# An antibody Fv against a DUF2789 protein

The starting design was an antibody Fv set against a largely helical face of a DUF2789 domain-containing protein from Pseudomonadota. Structures and effects on binding were all computed rather than measured.

Target: MQNHLRTLPELFAQLGLDETPEEFVRRHAPLAPDVALEEAPFWSDAQKAFLATELARDADWAILIDRLDARLRDAPDLPMH

Starting design: VH: QVQLVQSGAEVKKPGSSVKVSCKASGGTRRSYVISWVRQAPGQGLEWMGWIIPRFGIKNYAQKFQGRVIITADESSNTAYMELNSLKSEDTAVYYCAKLERRKSRDPDRSSGRALGIWGQGTMVTVSS VL: DIVLTQTPLSLPVSLGDQASISCRSSQSLLNSYGNSQLHWYLQKPGQSPKLLIYKVSDRESGVPDRFSGSGSGTDFTLKISRVEAEDLGVYFCSQVTSDIRFTFGAGTKLELK

Backbone model:
């Protein structure tokens, strides 16, 4: 598994999300600076538990969750469609 | 700004149990990890287990499986470590510590995962 | 379990000396992204351990730049470029697995000659 890297679409499948990462970021950005990603109101309780657990584990999911977090905070110029 | 404050020192007889508390204050994070680590006099550090208080998810070191019970009361931000069937070898300072994530500025790099905040320690002495 | 072997166990120094502490892991600590959860703690007499360096080389906030960490895979080093009195104590290396299981080296006591 040393060279296997997961992708954001795979994370979304794990979370049970149908939309693309780009669509998700457009709908939910920006995430307020004082709200932790795993506590955001748009997650179900099951999604929050998954995110919190995988963020605590140093697993491939944690990097992807941090990448999603960064996109949600640093995407203030995404077009409104 | 998070602080971990532990319960006071205890003197116990062999065969009894001890329950050490660890109260988190100054923080607002509900999905944190509290780890328990002990240190016998003049010895190194030994991990015992952890809990995610919000979800009750826990894990124990194999050495302590069956003797340690880690619990939490989310409403009071307090974690507990109970060690049963105490022996003189269990004489140690018991620490709680919070697992801290240090986010990478590069999103393609892992966050750091380290025990960044420690309680003051609780001395437990087991003697006849 | 992953075993961390520290050398030396005791390191006598004079103030102003350079100090170097080794930590060797029984197996590689590289994850899929090329990072290692290898950390260094300092425990001063009568105090709790304090995080000093995380992920091999990243200094915790407030840690002076005379502390540096390096290494990869199984071999890791903590260096102190000029030892000060406040640096005396026991240094522990530590690792954490992806399922949040910790191990620690036995410690290196940095002490005055």
């Amino acid at each position: 598994m040393q060279n296997h890297l997961r992708t954001l679409p795979e994370l979304f499948a794990q979370l049970g999300l149908d939309e693309t990462p780009e669509e998700f970021v457009r709908r939910h950005a920006p995430l307020a600076p004082d709200v932790a990603l795993e506590e955001a109101p748009f997650w179900s309780d099951a999604q929050k538990a998954f995110l919190a657990t995988e963020l605590a584990r140093d697993a491939d999911w944690a990097i992807l969750i941090d990448r999603l977090d960064a996109r949600l905070r640093d995407a203030p110029d995404l077009p409104m469609h | 700004q998070v602080q971990l404050v532990q319960s006071g020192a205890e003197v116990k007889k062999p065969g009894s149990s001890v329950k050490v508390s660890c109260k988190a204050s100054g923080g607002t994070r509900r999905s944190y990890v509290i780890s328990w680590v002990r240190q016998a006099p003049g010895q190194g550090l030994e991990w015992m287990g952890w809990i995610i208080p919000r979800f009750g998810i826990k894990n124990y070191a194999q050495k302590f499986q069956g003797r340690v019970i880690i619990t939490a009361d989310e409403s009071s931000n307090t974690a507990y470590m109970e060690l049963n069937s105490l022996k003189s070898e269990d004489t140690a300072v018991y620490y709680c510590a919070k697992l801290e994530r240090r986010k990478s500025r590069d999103p393609d790099r892992s966050s750091g995962r380290a025990l960044g905040i420690w309680g003051q320690g609780t001395m437990v002495t087991v003697s006849s | 379990d992953i075993v961390l072997t520290q050398t030396p166990l005791s390191l006598p120094v004079s103030l102003g000396d350079q100090a170097s502490i080794s930590c060797r892991s029984s197996q590689s600590l590289l994850n899929s992204y090329g990072n290692s959860q290898l950390h260094w703690y300092l425990q001063k007499p009568g105090q709790s351990p304090k995080l000093l360096i995380y992920k091999v080389s990243d200094r915790e906030s407030g840690v002076p730049d005379r502390f540096s960490g390096s290494g990869s895979g199984t071999d890791f080093t903590l260096k102190i470029s000029r030892v000060e009195a406040e640096d005396l104590g026991v240094y522990f290396c530590s690792q954490v697995t992806s399922d949040i299981r910790f191990t620690f080296g036995a410690g290196t006591k940095l002490e005055l000659k």

Numbering runs sequentially along each chain. Residues marked heavy or light belong to the antibody, and all others to the target.

In CDR-H2, heavy R54 paired with E39, and heavy F55 lay against helical K48, A49 and A52. CDR-H3 supplied salt bridges from heavy R101 to D66, heavy K103 to D69 and heavy D108 to R67, while heavy R113 reached the loop at D58. Light Y33 covered L5, D60 and I63, and light I100 rested on A56 and R57. Each mutant was compared with the parent, the best design up to that point.

## Heavy D to N at position 108; light T to D at position 97

This mutant came out ahead in the prediction and became the parent. In CDR-H3, heavy N108 replaced the salt bridge to R67 with a hydrogen bond. Light D97 brought a complementary charge to the edge of R57, where threonine had made no steady contact. Heavy R54 also switched from E39 to D45. Neither mutation could be credited separately.

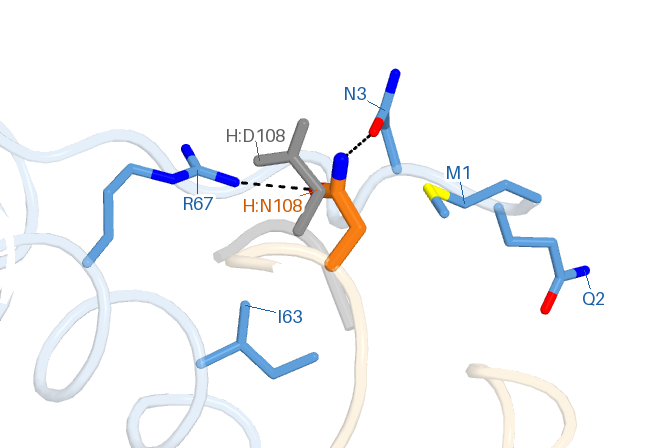
Heavy D to N at position 108 near I63 and R67, with the old side chain gray, the new one orange and target residues blue. The close-ups each come from a single predicted structure, whose polar contacts are dashed; the text follows the consensus of the predictions, so the two can differ.

## Heavy D to S at position 106

The mutation was predicted to be harmless, without benefit, and the parent stayed. Neither side chain at this CDR-H3 position held a steady target contact, so the charge appeared dispensable.

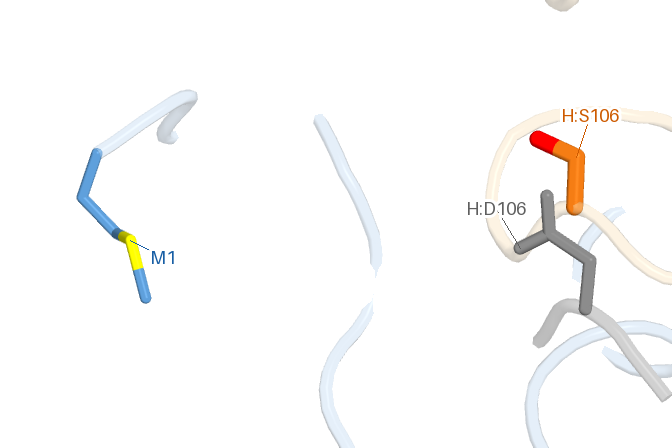
Heavy D to S at position 106, with target M1.

## Heavy D to Y at position 106

Tyrosine came out level in the prediction and was not kept. The ring found no lasting partner either, although nearby contacts shifted and heavy R54 returned to E39.

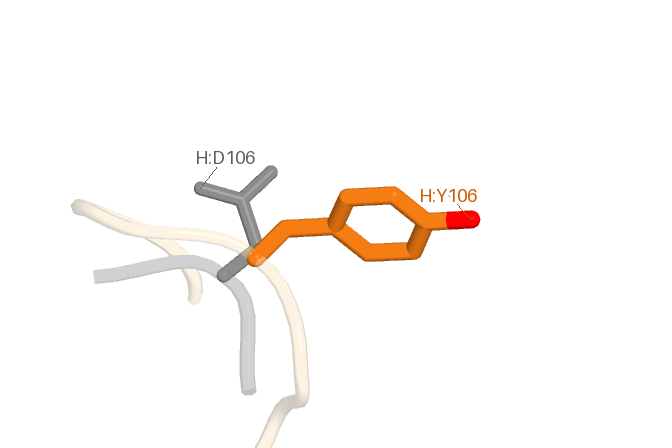
Heavy D to Y at position 106, with the old binder overlaid on the new pose and no target residue close enough to draw.

## Heavy R to Y at position 30, L to A at 99 and R to N at 113; light G to R at position 34

The combination was predicted to be harmful and was dropped. The pose shifted, and heavy Y30 in CDR-H1 lay against A36, giving up the backbone hydrogen bond to E39. Heavy A99 no longer reached A56, heavy N113 lost the D58 salt bridge, and light R34 found no partner. Shortening the side chains around A56 may have loosened the fit.

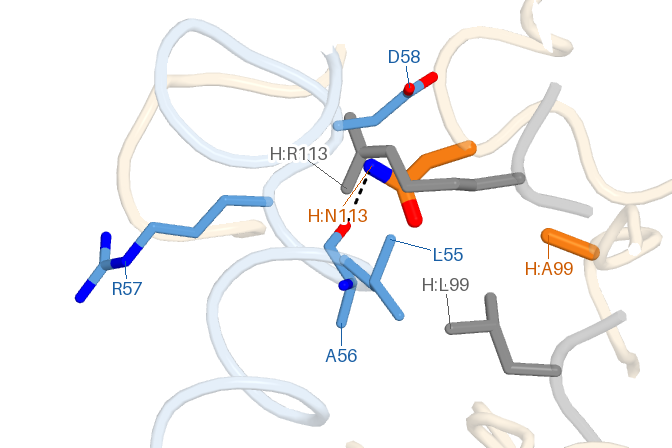
Heavy R to N at position 113 and L to A at 99, beside L55 through D58.

## Heavy R to N at position 30, P to I at 107 and R to N at 113; light S to D at position 98

These mutations were predicted to be harmless overall, leaving the parent in place. Heavy N30 and light D98 preserved their backbone hydrogen bonds to E39 and R57. Heavy N113 gave up D58 but bonded to the backbone of L55 and A56, while heavy I107 extended proline's contact with R67 to L78. Gains may have offset losses.

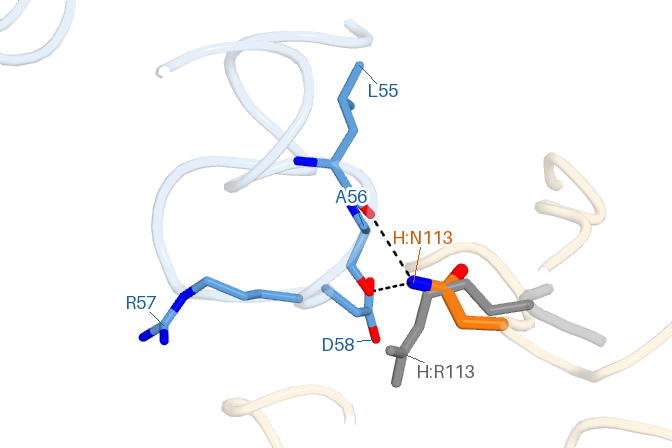
Heavy R to N at position 113, beside L55 through D58.

## Heavy P to D at position 107; light S to P at position 32, Y to N at 33 and S to L at 98

The prediction put this mutant behind, and it was discarded. Heavy D107 lost R67 despite their opposite charges. In CDR-L1, light N33 traded the ring's contact with I63 for a bond to the D58 backbone, and light P32 only grazed D60. Light L98 kept its backbone bond. Reduced nonpolar contact was a plausible cost, as were lost salt bridges to D45 and D69.

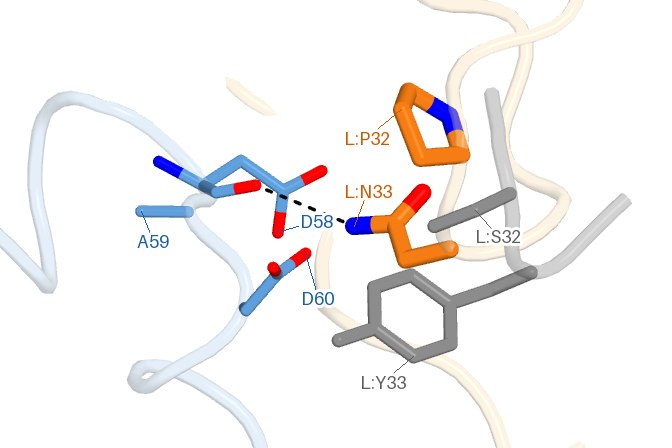
Light Y to N at position 33 and S to P at 32 near D58 and D60, with the old binder overlaid on the new pose.

## Heavy S to N at position 31; light Y to Q at position 33

The pair was predicted to be harmful and was not retained. Heavy N31 touched more of the surface, including E38 and A52, but lost serine's side-chain hydrogen bond to E39. Light Q33 still met I63 and added a bond to D60. The contacts did not clearly explain the decline.

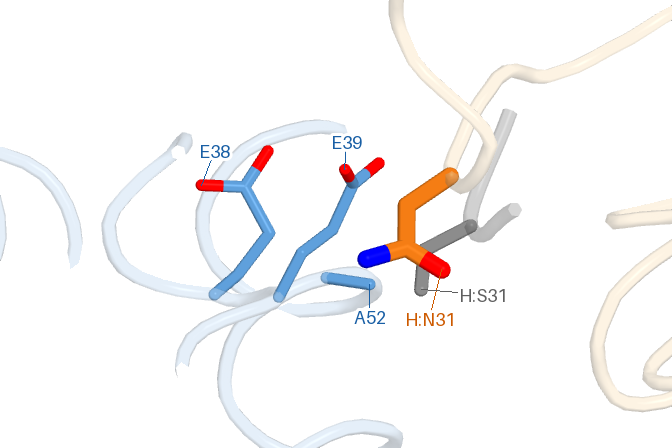
Heavy S to N at position 31, near E38, E39 and A52.

## Heavy S to H at position 111; light Y to P at position 33, D to V at 99 and I to A at 100

This mutant fell far behind in the prediction and was dropped. No reliable pose emerged. In the parent, heavy S111 had bonded to D66, light Y33 had covered I63, and light D99 and I100 in CDR-L3 had engaged R57. Removing charge and bulk together probably undermined the light chain's hold.

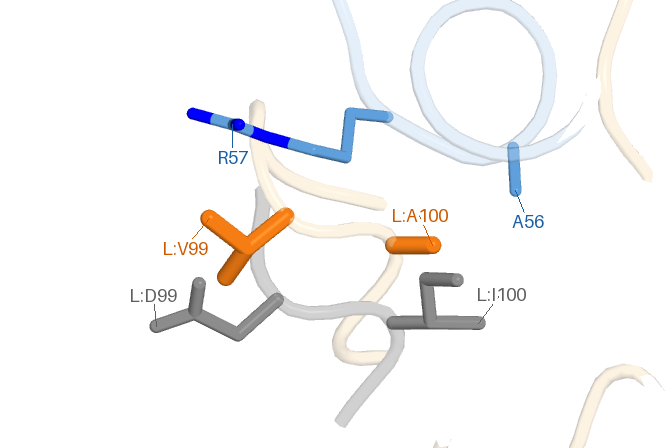
Light I to A at position 100 and D to V at 99, beside A56 and R57.

## Heavy R to A at position 113

Alanine was predicted to be harmful, so arginine stayed. The long side chain had lain along A56, R57 and D58, bonding to target backbone and pairing with D58. A methyl group merely brushed this stretch. Since asparagine had been tolerated in one combination, backbone hydrogen bonding may have mattered alongside charge.

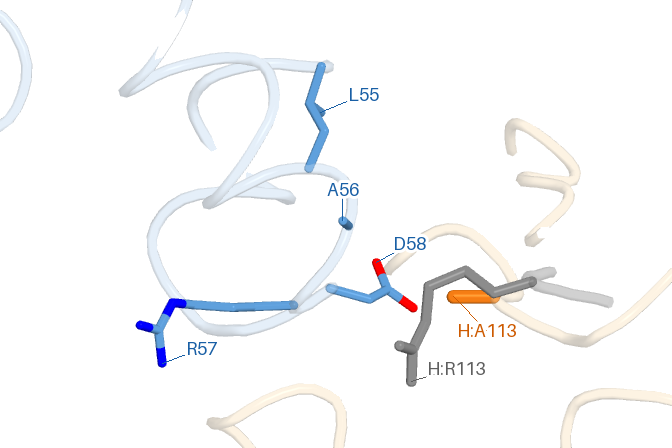
Heavy R to A at position 113, beside L55 through D58.

## Heavy P to R at position 107, N to S at 108 and R to K at 113; light I to V at position 100

The mutant came out behind in the prediction and was set aside. Heavy R107 placed a like charge near R67 and made only glancing contact, while heavy S108 lost its bond there. Heavy K113 bonded to the R57 backbone but no longer paired with D58. Light V100 preserved isoleucine's contacts, suggesting that the cost lay mainly in the heavy chain.

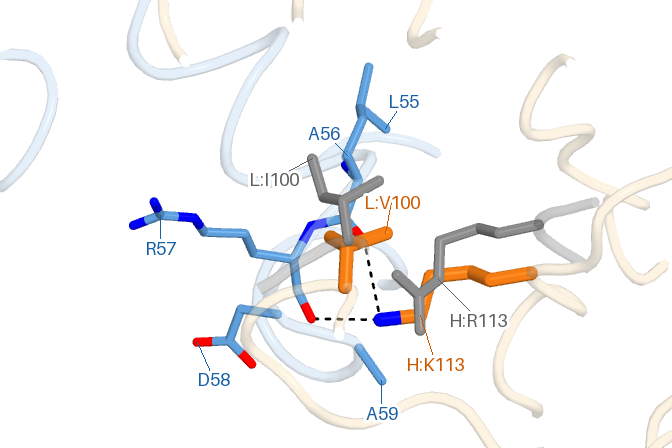
Heavy R to K at position 113 and light I to V at position 100, near A56, R57 and D58.

## Heavy P to L at position 107

Leucine was predicted to be helpful and entered the parent. It stayed against R67, whose long aliphatic stem can accommodate a nonpolar neighbor, and added a backbone hydrogen bond to it. Removing proline's ring may have let CDR-H3 settle more closely, and heavy S110 also gained a bond to D58.

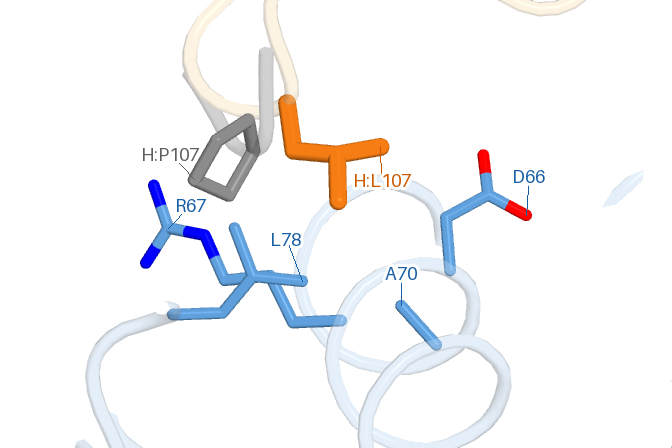
Heavy P to L at position 107, near D66, R67, A70 and L78.

## Heavy F to G at position 55, L to M at 107 and S to F at 110; light D to E at position 99

The set was predicted to be very harmful and was rejected. It yielded no trustworthy pose. Glycine removed the ring against K48 and A49, and phenylalanine removed the hydroxyl bonded to D58. The other mutations conservatively altered partners of R67 and R57. No single cause could be assigned.

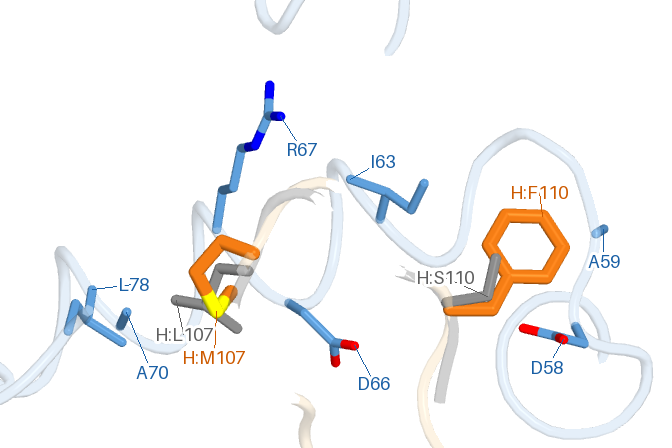
Heavy L to M at position 107 and S to F at 110, near D58, I63 and R67.

## Heavy R to K at position 29, L to V at 99 and R to Y at 113; light D to W at position 99

The prediction placed this mutant far behind, and the parent stood. Its placement on the target was uncertain. The original residues had engaged E38, A56, D58 and R57, respectively. Replacing the charged partners of R57 and D58 with bulky aromatics may have been especially disruptive.

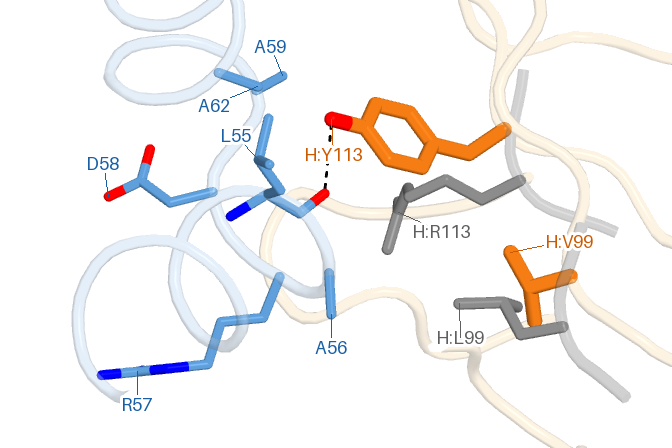
Heavy R to Y at position 113 and L to V at 99, near A56, R57 and D58.

## Heavy F to L at position 55, I to Y at 57 and R to K at 101; light S to G at position 98

These mutations were predicted to be strongly harmful and were not kept. No dependable pose was found. They reshaped CDR-H2 opposite A49, changed the light residue bonded to R57, and replaced the arginine linking L55 with D66. Lysine retained the charge but may have lacked the geometry for that link.

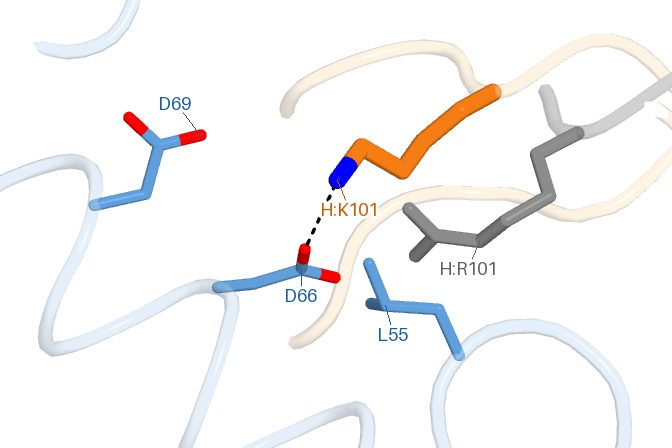
Heavy R to K at position 101, near L55, D66 and D69.

## Heavy F to Q at position 55, I to V at 57 and L to A at 107; light Y to F at position 33

This mutant came out far behind in the prediction and was discarded. Heavy Q55 kept A49 but lost K48, heavy V57 remained peripheral, and heavy A107 scarcely reached R67. Light F33 lost L5, I63 and the hydrogen bond to the D60 backbone. Contact thinned at several sites, and the losses probably accumulated.

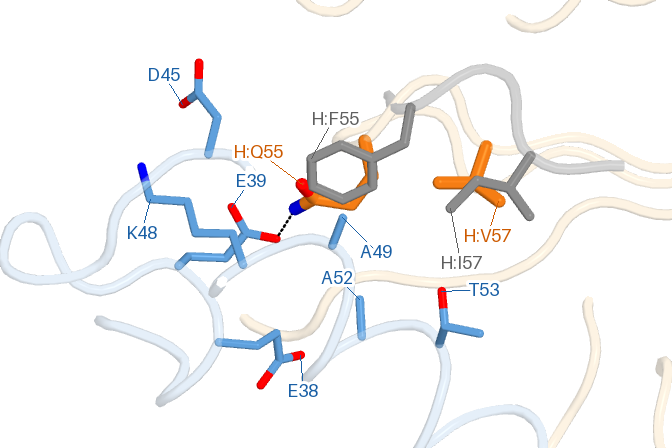
Heavy F to Q at position 55 and I to V at 57, near K48, A49 and T53.

## Heavy R to W at position 101

On its own, tryptophan was predicted to be very harmful, and arginine was retained. The indole preserved contact with L55 and the bond to its backbone, even adding A56, but could not form the D66 salt bridge. Extra nonpolar contact apparently could not replace that charge pair.

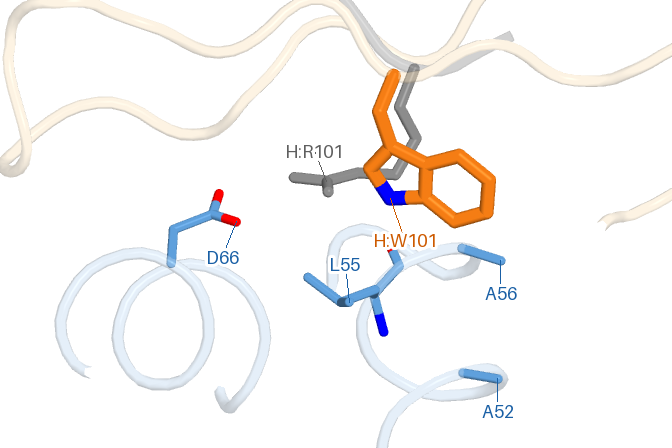
Heavy R to W at position 101, near L55, A56 and D66.

## Heavy R to S at position 29, R to Y at 30, S to P at 110 and S to A at 111

The combination was predicted to be helpful and became the parent. Heavy S29 exchanged the E38 salt bridge for a hydrogen bond to E39. Heavy Y30 kept the backbone bond to E39, lay against that residue, and added bonds to its backbone and to K48. Heavy P110 traded a bond to D58 for nonpolar contact with I63, while heavy A111 remained marginal. Credit could not be divided, and heavy Y30 had sat differently in an earlier, unfavorable mutant.

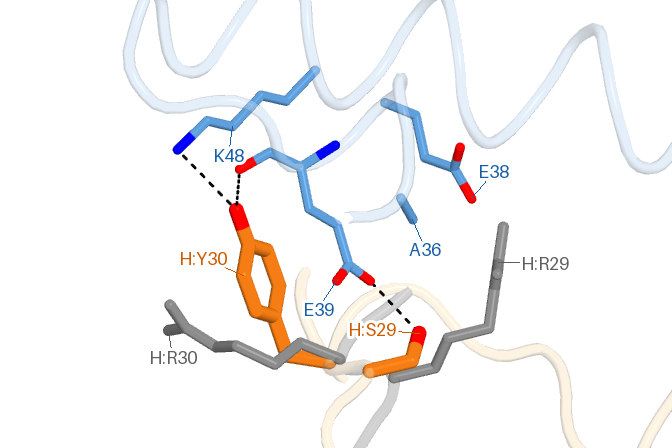
Heavy R to Y at position 30 and R to S at 29, near E38, E39 and K48.

## Light S to G at position 98

Glycine came out behind in the prediction, so serine stayed. The backbone hydrogen bond to R57 survived, leaving the result unexplained by contacts. Added flexibility in CDR-L3 was one possible cost.

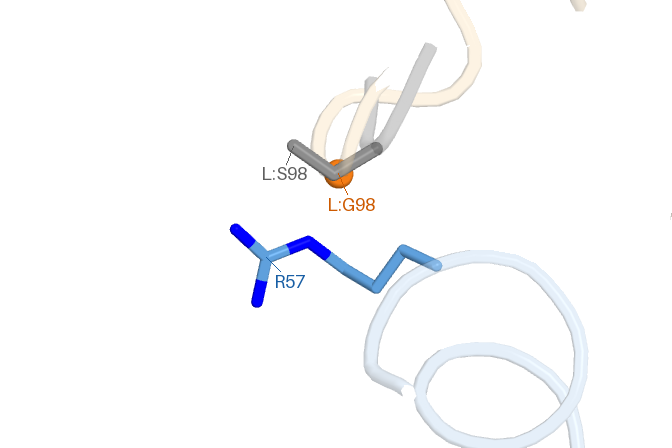
Light S to G at position 98, beside R57.

## The final design and the target's preferences

The best design carried heavy S29, Y30, L107, N108, P110 and A111, together with light D97. It came out far ahead of the start in the prediction, with a confidently modelled interface.

Final design: VH: QVQLVQSGAEVKKPGSSVKVSCKASGGTSYSYVISWVRQAPGQGLEWMGWIIPRFGIKNYAQKFQGRVIITADESSNTAYMELNSLKSEDTAVYYCAKLERRKSRDLNRPAGRALGIWGQGTMVTVSS VL: DIVLTQTPLSLPVSLGDQASISCRSSQSLLNSYGNSQLHWYLQKPGQSPKLLIYKVSDRESGVPDRFSGSGSGTDFTLKISRVEAEDLGVYFCSQVDSDIRFTFGAGTKLELK

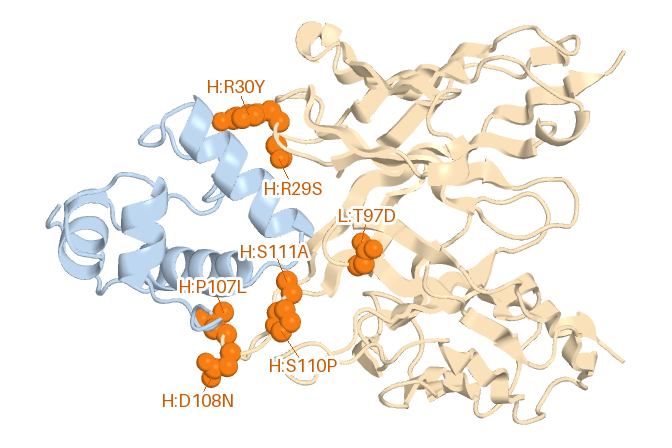
The final complex, with the target pale blue, the binder pale orange and side chains differing from the start as orange spheres.

The predictions favored arginine at heavy 101, linking L55 and D66, and at heavy 113, engaging the A56 backbone and D58. They also favored leucine at heavy 107 against R67. Evidence from combined mutations supported neutral hydrogen-bonding residues at heavy 29 to 31 around E39 and at heavy 108, proline at heavy 110 beside I63, and aromatics at heavy 55 and light 33. The favored design also kept an acid at light 99 opposite R57, and aliphatic side chains at heavy 99 and light 100 against A56.

Heavy 106 tolerated both a small and a large replacement. The clearest predicted liabilities were tryptophan at heavy 101, alanine at heavy 113 and glycine at light 98, and stripping several established contacts at once generally fared poorly.